Researcher: The target is an IrrE N-terminal-like domain-containing protein: MRHHNHLTQSQNINDSLDKIVNFFNEIGISWSFGNVNSSTFLPGIEVKHGALVIDRQKLKHPGDLLHEAGHIAVTTRLKRLKFCGDAKSIGHKGGEEMAAIAWSWAALNYIGLSPEVVFHQQGYKGASESLIDAFENQGGFGHPLLSYWLMCEPQGTLGGYPKMSRWLREN

The starting design is a 69-residue minibinder: VISKEELFDLVDEYIDVIFDGDPDPIAKFLEKLESEDVTKFLEEEDDEPFKQLIISMKRFLKRLLKKKK

Computed backbone of the complex, before any changes:
Amino acid sequence: MRHHNHLTQSQNINDSLDKIVNFFNEIGISWSFGNVNSSTFLPGIEVKHGALVIDRQKLKHPGDLLHEAGHIAVTTRLKRLKFCGDAKSIGHKGGEEMAAIAWSWAALNYIGLSPEVVFHQQGYKGASESLIDAFENQGGFGHPLLSYWLMCEPQGTLGGYPKMSRWLREN
Amino acid sequence: VISKEELFDLVDEYIDVIFDGDPDPIAKFLEKLESEDVTKFLEEEDDEPFKQLIISMKRFLKRLLKKKK
């Protein structure tokens, strides 16, 4: 008799990571495996020159990669190579934060990941359930900026958000 | 009347309150977004995506407050 063993959580983390980096390859976000300082805001994730450095030993939540990728994605093409470390260091404010959240929701839908992969209990200080409800049932927020940046058609139109027409902001 | 830059600064100042779960700061954020100054600015603003950004944030904050009761 074969047991379904408890490597399922570790397997699910690796399966999610594989799907996420395959998505990065598809849309053109650069990434690599490496060592990341234990003091980074998101465990096991660092941004260097617009690329994600992923520390497999320190990474706890693969969905955090989609949040950081959201910040990279909503950075203009000309500024993206200057993106190192904290998104606030490249001038991201509340608008870009809302847009990155909306972007990560669209990415979840495209990849076919469970919302809890990105909006997990240890992120967003307990707001994760409310965020999932907002996007599943109430249309979400932040996506009007994605439309403004010509990354998607407006929500409610044919082919509109959360369907994306461009994953990386041009201007 | 509030400027577009001042409205973005308001959002940046308050956005983190949605992550704390405390209804009092969330209610204060919503109150500021519903103020007469913001309302008048949005009535005259031509930037439709920017207006929809603020409208969607107000909708989300109202939803959060309804759940907290």

What is the site like?

Modeller: It spans target residues between Lys93 and Tyr148, mixing hydrophobic side chains such as Met98, Phe141 and Leu145 with glycines and charged groups. The starting binder has no reliable placement on it. All structures and outcomes here are computed rather than measured, with each effect based on how a prediction model rates the interface.

Researcher: So there are no old contacts to go on. What does Phe19Tyr + Gly21Arg do for the binder?

Modeller: Predicted affinity increases, and both mutations are kept. A defined pose appears, with Tyr19 in helix 1 against target Ala127 and Leu131, and loop residue Arg21 against target Ser130. The added side-chain surface may help anchor it, though neither mutation is isolated.

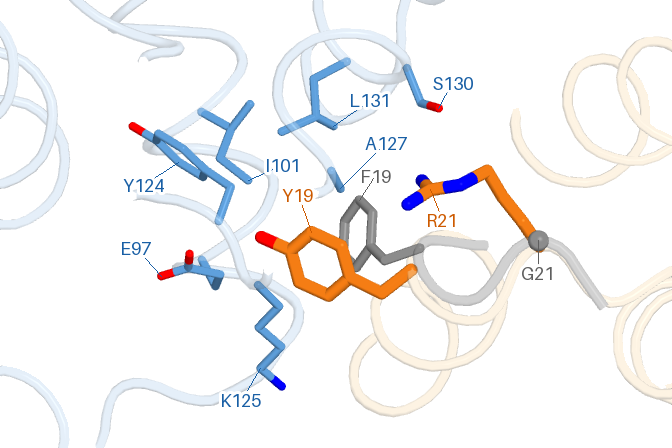
Phe19Tyr + Gly21Arg near target Ala127, Ser130 and Leu131, with old side chains gray, new ones orange and target residues blue. Only one of the repeated predictions is pictured each time, with dashes for its possible hydrogen bonds; the description keeps to bonds found in a majority of the models.

Researcher: What about Ile15Arg + Arg21Asn + Phe60His + Lys67Tyr? Ile15 touches target Gly94, Glu97, Met98 and Phe141, Phe60 meets target Gln138, Gly140 and Phe141, and Lys67 pairs with target Asp133.

Modeller: This variant comes out behind the best design so far. The pose shifts, Arg15 loses target Met98 and Phe141, and the salt bridge disappears. Putting a charge into a hydrophobic contact is one plausible cause.

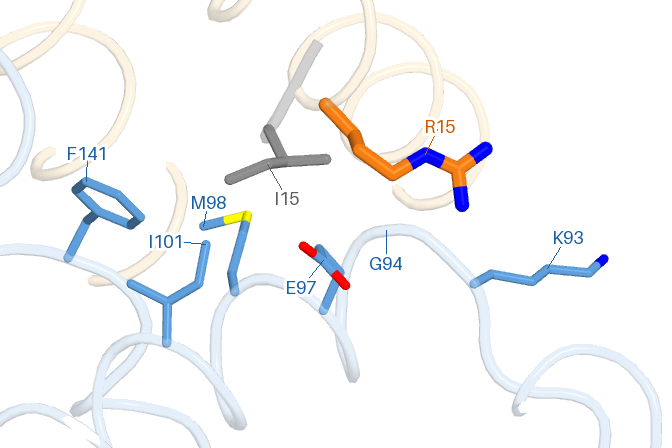
Ile15Arg beside target Gly94, Glu97, Met98 and Phe141.

Researcher: And Phe8Glu + Val11Ile + Ile15Met + Lys58Ile? Phe8 rests on target Tyr148, Val11 grazes target Gly95, Met98 and Leu145, and Lys58 has no lasting contact.

Modeller: It is a far poorer predicted binder, with no dependable pose. Trading the Phe8 ring for a charge could be responsible, but the four effects are entangled.

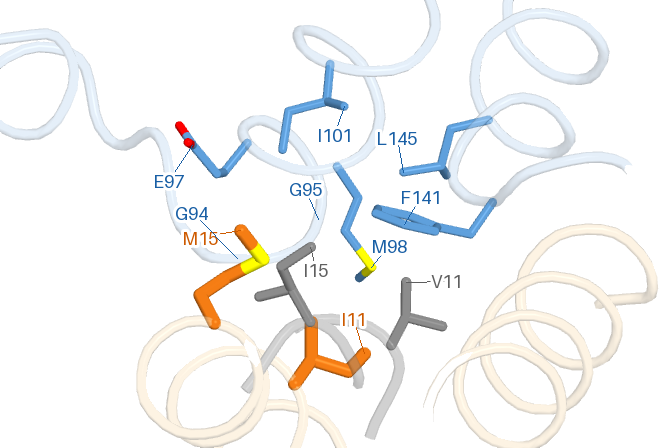
Ile15Met + Val11Ile near target Gly95, Met98 and Leu145.

Researcher: What does Ile15Ala do alone, where isoleucine reaches target Met98 and its neighbours?

Modeller: Predicted affinity decreases. Ala15 touches only target Gly94, suggesting that a methyl group is too small to fill this space.

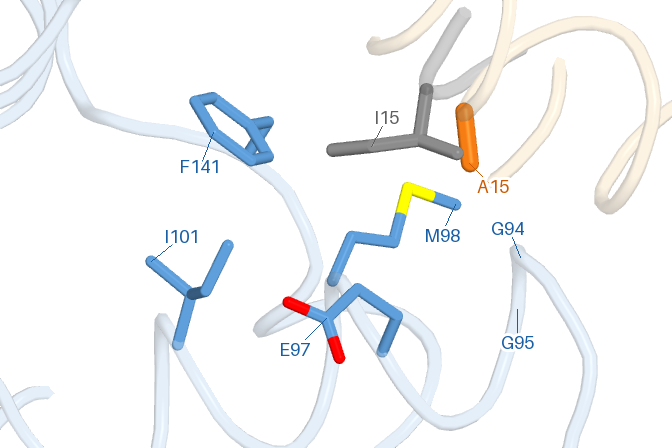
Ile15Ala beside target Gly94, Glu97 and Met98.

Researcher: And Val11Ile alone, at that light contact with target Gly95, Met98 and Leu145?

Modeller: It comes out ahead and is carried forward. Ile11 brushes the same residues, so the contacts do not explain the gain.

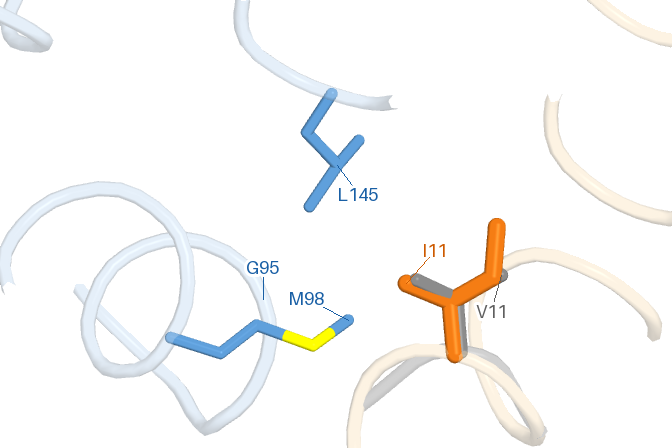
Val11Ile with target Gly95, Met98 and Leu145.

Researcher: How about Phe8Leu + Phe60Met? The first ring lies on target Tyr148, the second on target Ala134, Gln138, Gly140 and Phe141.

Modeller: Predicted affinity decreases sharply, and the placement becomes uncertain. Both replacements are hydrophobic, so ring size or shape probably matters at one or both positions.

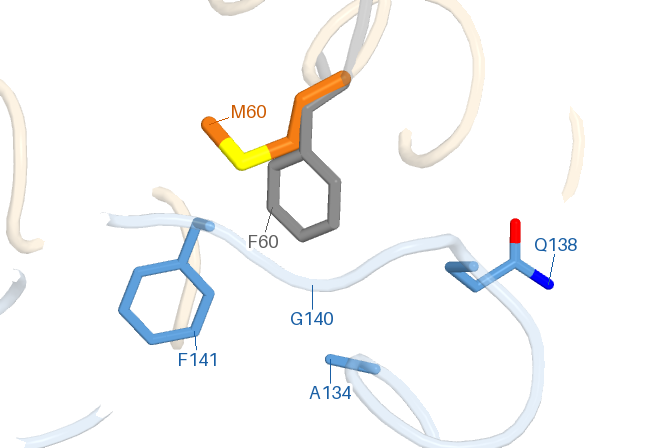
Phe60Met overlaid near target Ala134, Gln138, Gly140 and Phe141.

Researcher: What of Ile18Val + Leu53Tyr? Ile18 meets target Phe141, while Leu53 in helix 4 sits against target Pro144 and Leu145.

Modeller: The pair falls far behind in the prediction and has no settled pose. Tyrosine may be too bulky there, or the shorter valine may give up useful packing.

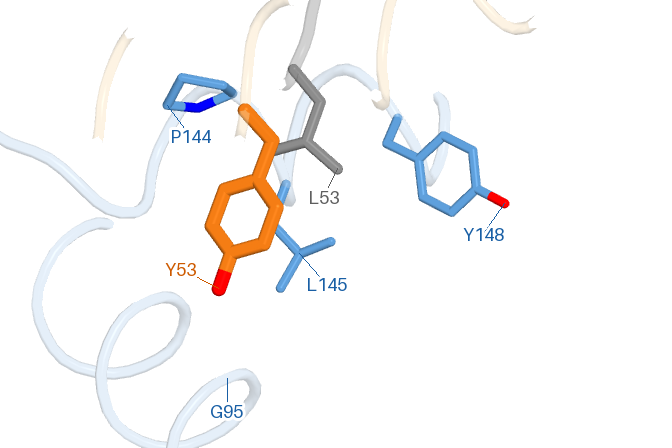
Leu53Tyr near target Pro144, Leu145 and Tyr148.

Researcher: And Lys4His + Leu53Met, where Lys4 just reaches target Tyr148?

Modeller: This is a poorer predicted binder. His4 makes no steady contact, Met53 adds target Met98, and binder Ile15 loses target Phe141. Leucine may fit better at 53, although His4 could also be the cause.

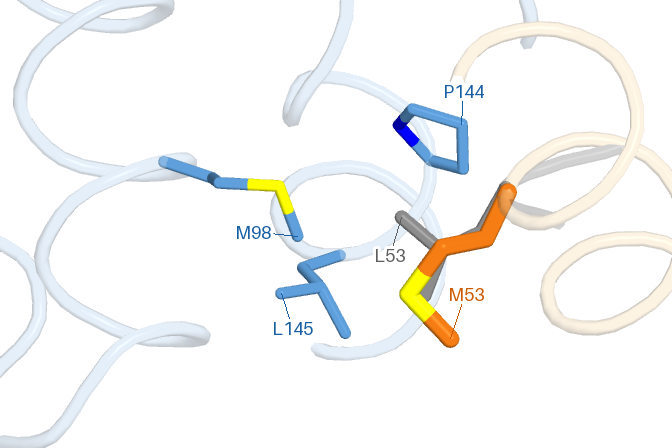
Leu53Met with target Met98, Pro144 and Leu145.

Researcher: Pro49 in helix 4 leans on target Tyr148. What happens with Pro49Asn?

Modeller: Predicted affinity increases greatly, making this the best design so far. Asn49 contacts target Pro144, Ser147 and Tyr148 and hydrogen-bonds to Ser147, while binder Ile11 settles against target Gly94 and Met98. The new amide, or release from proline's backbone constraint, may let both helices seat better.

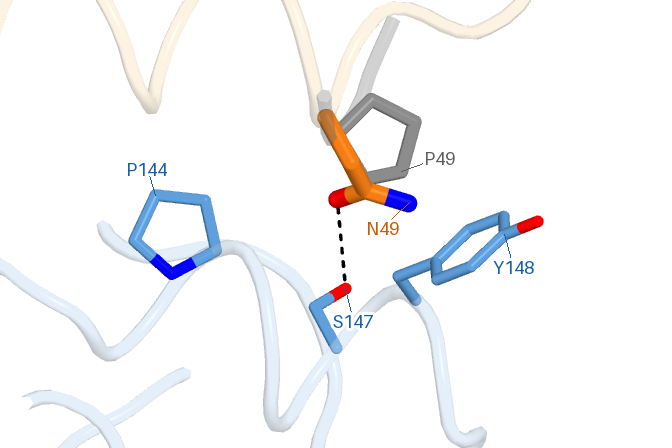
Pro49Asn beside target Pro144, Ser147 and Tyr148.

Researcher: What about Asp12His + Arg21Trp + Arg63Lys + Lys67Arg? Asp12 and Arg21 hydrogen-bond to the target backbone at Gly94 and Gly126 respectively, and Arg63 and Lys67 form salt bridges with target Asp133.

Modeller: It comes out far behind in the prediction. His12 bonds to target Gly95 instead, Trp21 lies on target Ser130 and Leu131 without the backbone bond, and both salt bridges vanish. Those polar losses probably contribute.

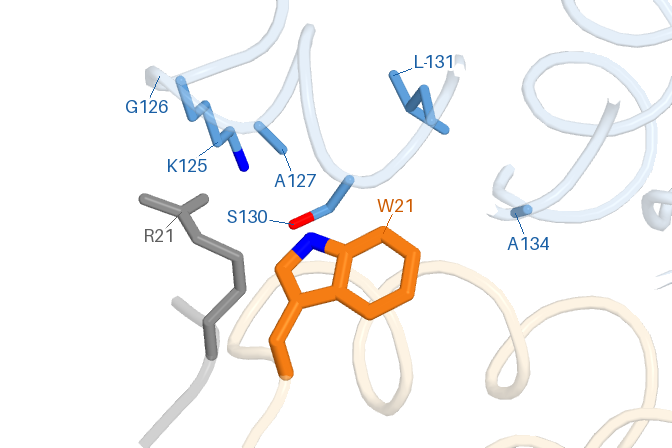
Arg21Trp near target Gly126, Ser130 and Leu131.

Researcher: And Asp9Glu + Tyr14Phe + Ser56Gln + Lys67Arg? Asp9 has no steady partner, Tyr14 touches target Met98 and Phe141, Ser56 touches that same Phe141, and Lys67 still pairs with target Asp133.

Modeller: This is a better predicted binder, and all four stay. Gln56 reaches target Pro144 and hydrogen-bonds to target His143 and the Gly142 backbone. Glu9 remains unengaged, Phe14 keeps its partners, and Arg67 touches target Asp133 without a salt bridge. Glutamine's reach is a likely explanation, but it is not isolated, and binder Asp12 also gains a salt bridge with target Lys93.

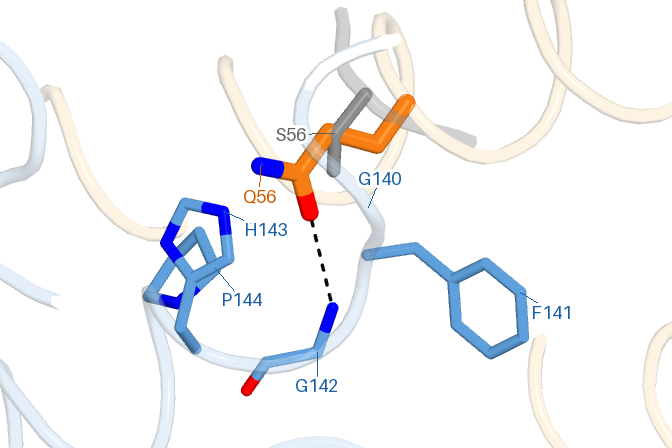
Ser56Gln with target Phe141, Gly142, His143 and Pro144.

Researcher: What does Arg67Leu do at that loop contact with target Asp133?

Modeller: Predicted affinity is about the same, so arginine stays. Leu67 only skims the aspartate, suggesting that a charge at 67 is dispensable here.

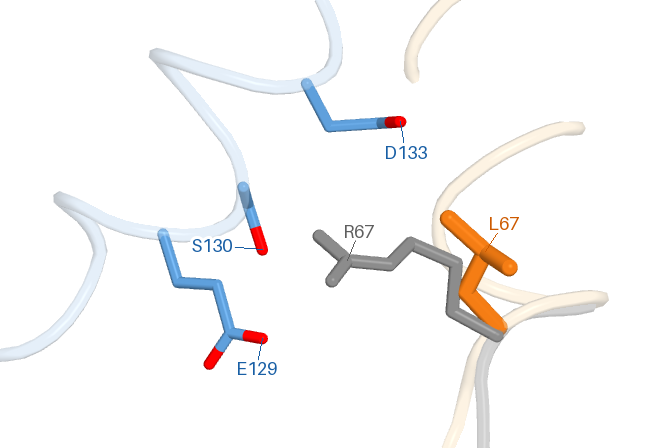
Arg67Leu near target Glu129, Ser130 and Asp133.

Researcher: How about Glu36Pro + Phe60Tyr? Glu36 in helix 3 has no stable target contact, and Phe60 now lies against target Ser130, Ala134 and Phe141.

Modeller: The prediction is roughly level, and neither is adopted. Pro36 stays out of the interface and Tyr60 keeps the same partners, presumably because the ring is preserved.

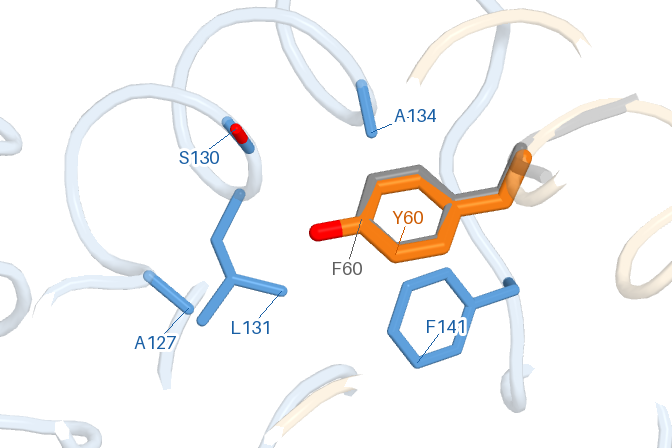
Phe60Tyr beside target Ser130, Ala134 and Phe141.

Researcher: And Gln52Glu, where helix 4 meets target Pro144?

Modeller: Predicted affinity hardly moves, and glutamine remains. The similarly shaped Glu52 keeps that contact, which seems indifferent to the charge.

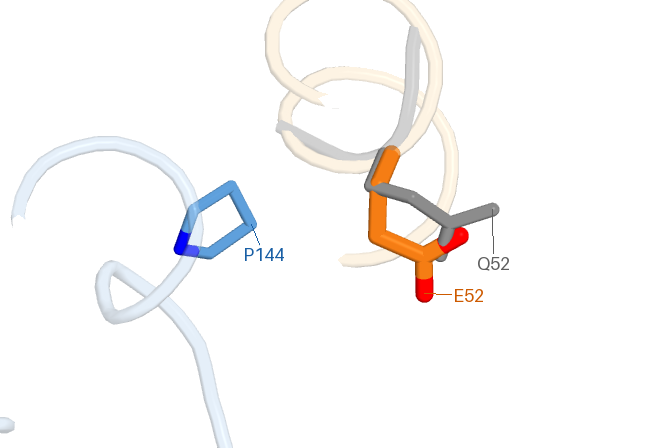
Gln52Glu next to target Pro144.

Researcher: What about Phe60Tyr alone, against target Ser130, Ala134 and Phe141?

Modeller: It is a comparable predicted binder and is not kept. The contacts persist, so the hydroxyl appears tolerated without adding anything.

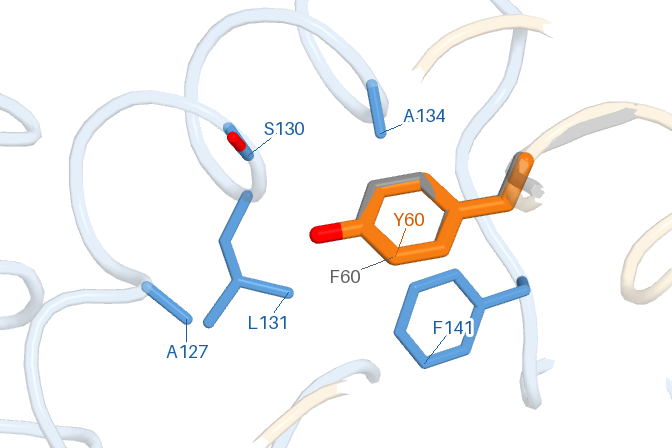
Phe60Tyr among target Ser130, Leu131, Ala134 and Phe141.

Researcher: And Phe8Leu + Asp12Pro + Ile15Val + Gln56Ala? Phe8 now touches target Leu145, Asp12 and Ile15 engage the target stretch from Lys93 to Met98, and Gln56 bonds to target Gly142 and His143.

Modeller: Predicted affinity decreases steeply, and no trustworthy pose remains. Proline may distort helix 1, alanine cannot make glutamine's hydrogen bonds, and the other two side chains shrink. Any of these could contribute.

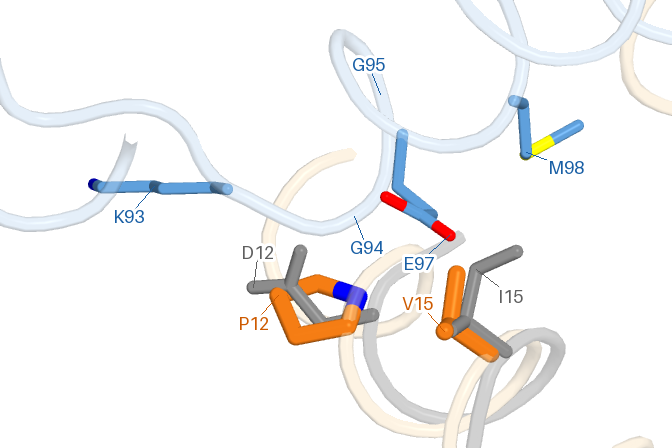
Ile15Val + Asp12Pro near target Lys93, Gly94 and Met98.

Researcher: What does Ile15Met do, with isoleucine lying on target Gly94, Glu97 and Met98?

Modeller: It comes out about even in the prediction, so isoleucine stays. Met15 retains target Gly94 and Met98, although binder Asp12 loses its salt bridge. Methionine probably supplies the hydrophobic bulk that alanine lacks.

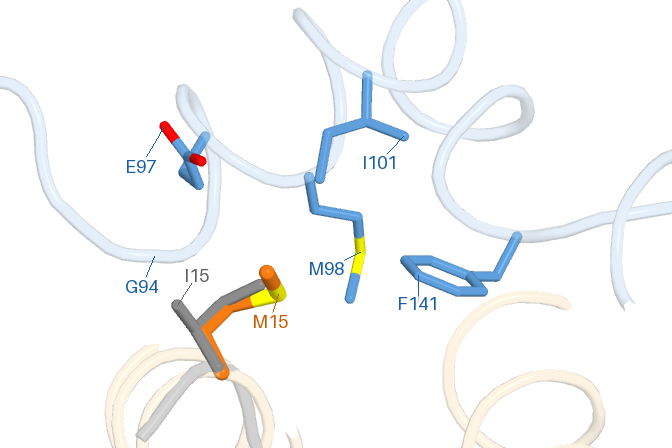
Ile15Met beside target Gly94, Glu97 and Met98.

Researcher: Which design is best overall?

Modeller: The one carrying Asp9Glu + Val11Ile + Tyr14Phe + Phe19Tyr + Gly21Arg + Pro49Asn + Ser56Gln + Lys67Arg. It is a far better predicted binder than the start, with a confidently modelled interface.

Its sequence is: VISKEELFELIDEFIDVIYDRDPDPIAKFLEKLESEDVTKFLEEEDDENFKQLIIQMKRFLKRLLKRKK

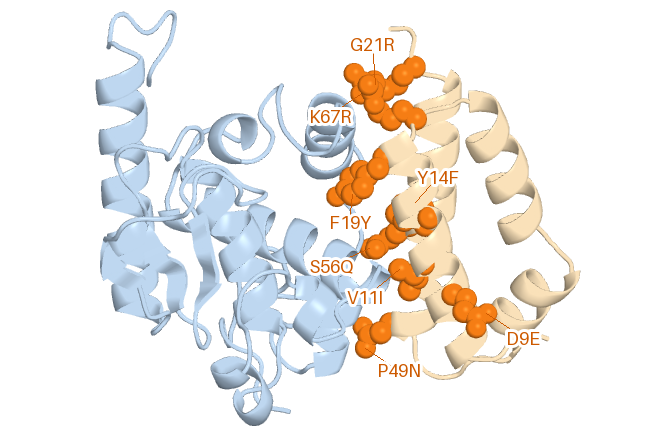
The final complex, with the target pale blue, the binder pale orange and side chains that differ from the start as orange spheres.

Researcher: What does this target want from a binder?

Modeller: The predictions favor hydrophobic faces on helices 1 and 4 covering target Met98, Phe141, Pro144 and Leu145. The binder supplies these through Phe8, Ile11, Phe14, Leu53, a sizeable nonpolar residue at 15 and an aromatic ring at 60.

Around that core, they favor polar side chains. Asn49 gives the largest gain from a single mutation, although its bond to target Ser147 does not persist in the final design. Asp12 pairs with target Lys93, Tyr19 bonds to target Glu97, Arg21 and Gln56 reach the target backbone, and Arg63 pairs with target Asp133. Support for these five comes only from combined mutations. Positions 52 and 67 look more permissive.

The predictions argue against alanine at 15 and, with less certainty about the individual cause, against combinations that remove the ring at 8, put a charge at 15, replace Leu53, place proline within helix 1 or strip away several polar contacts.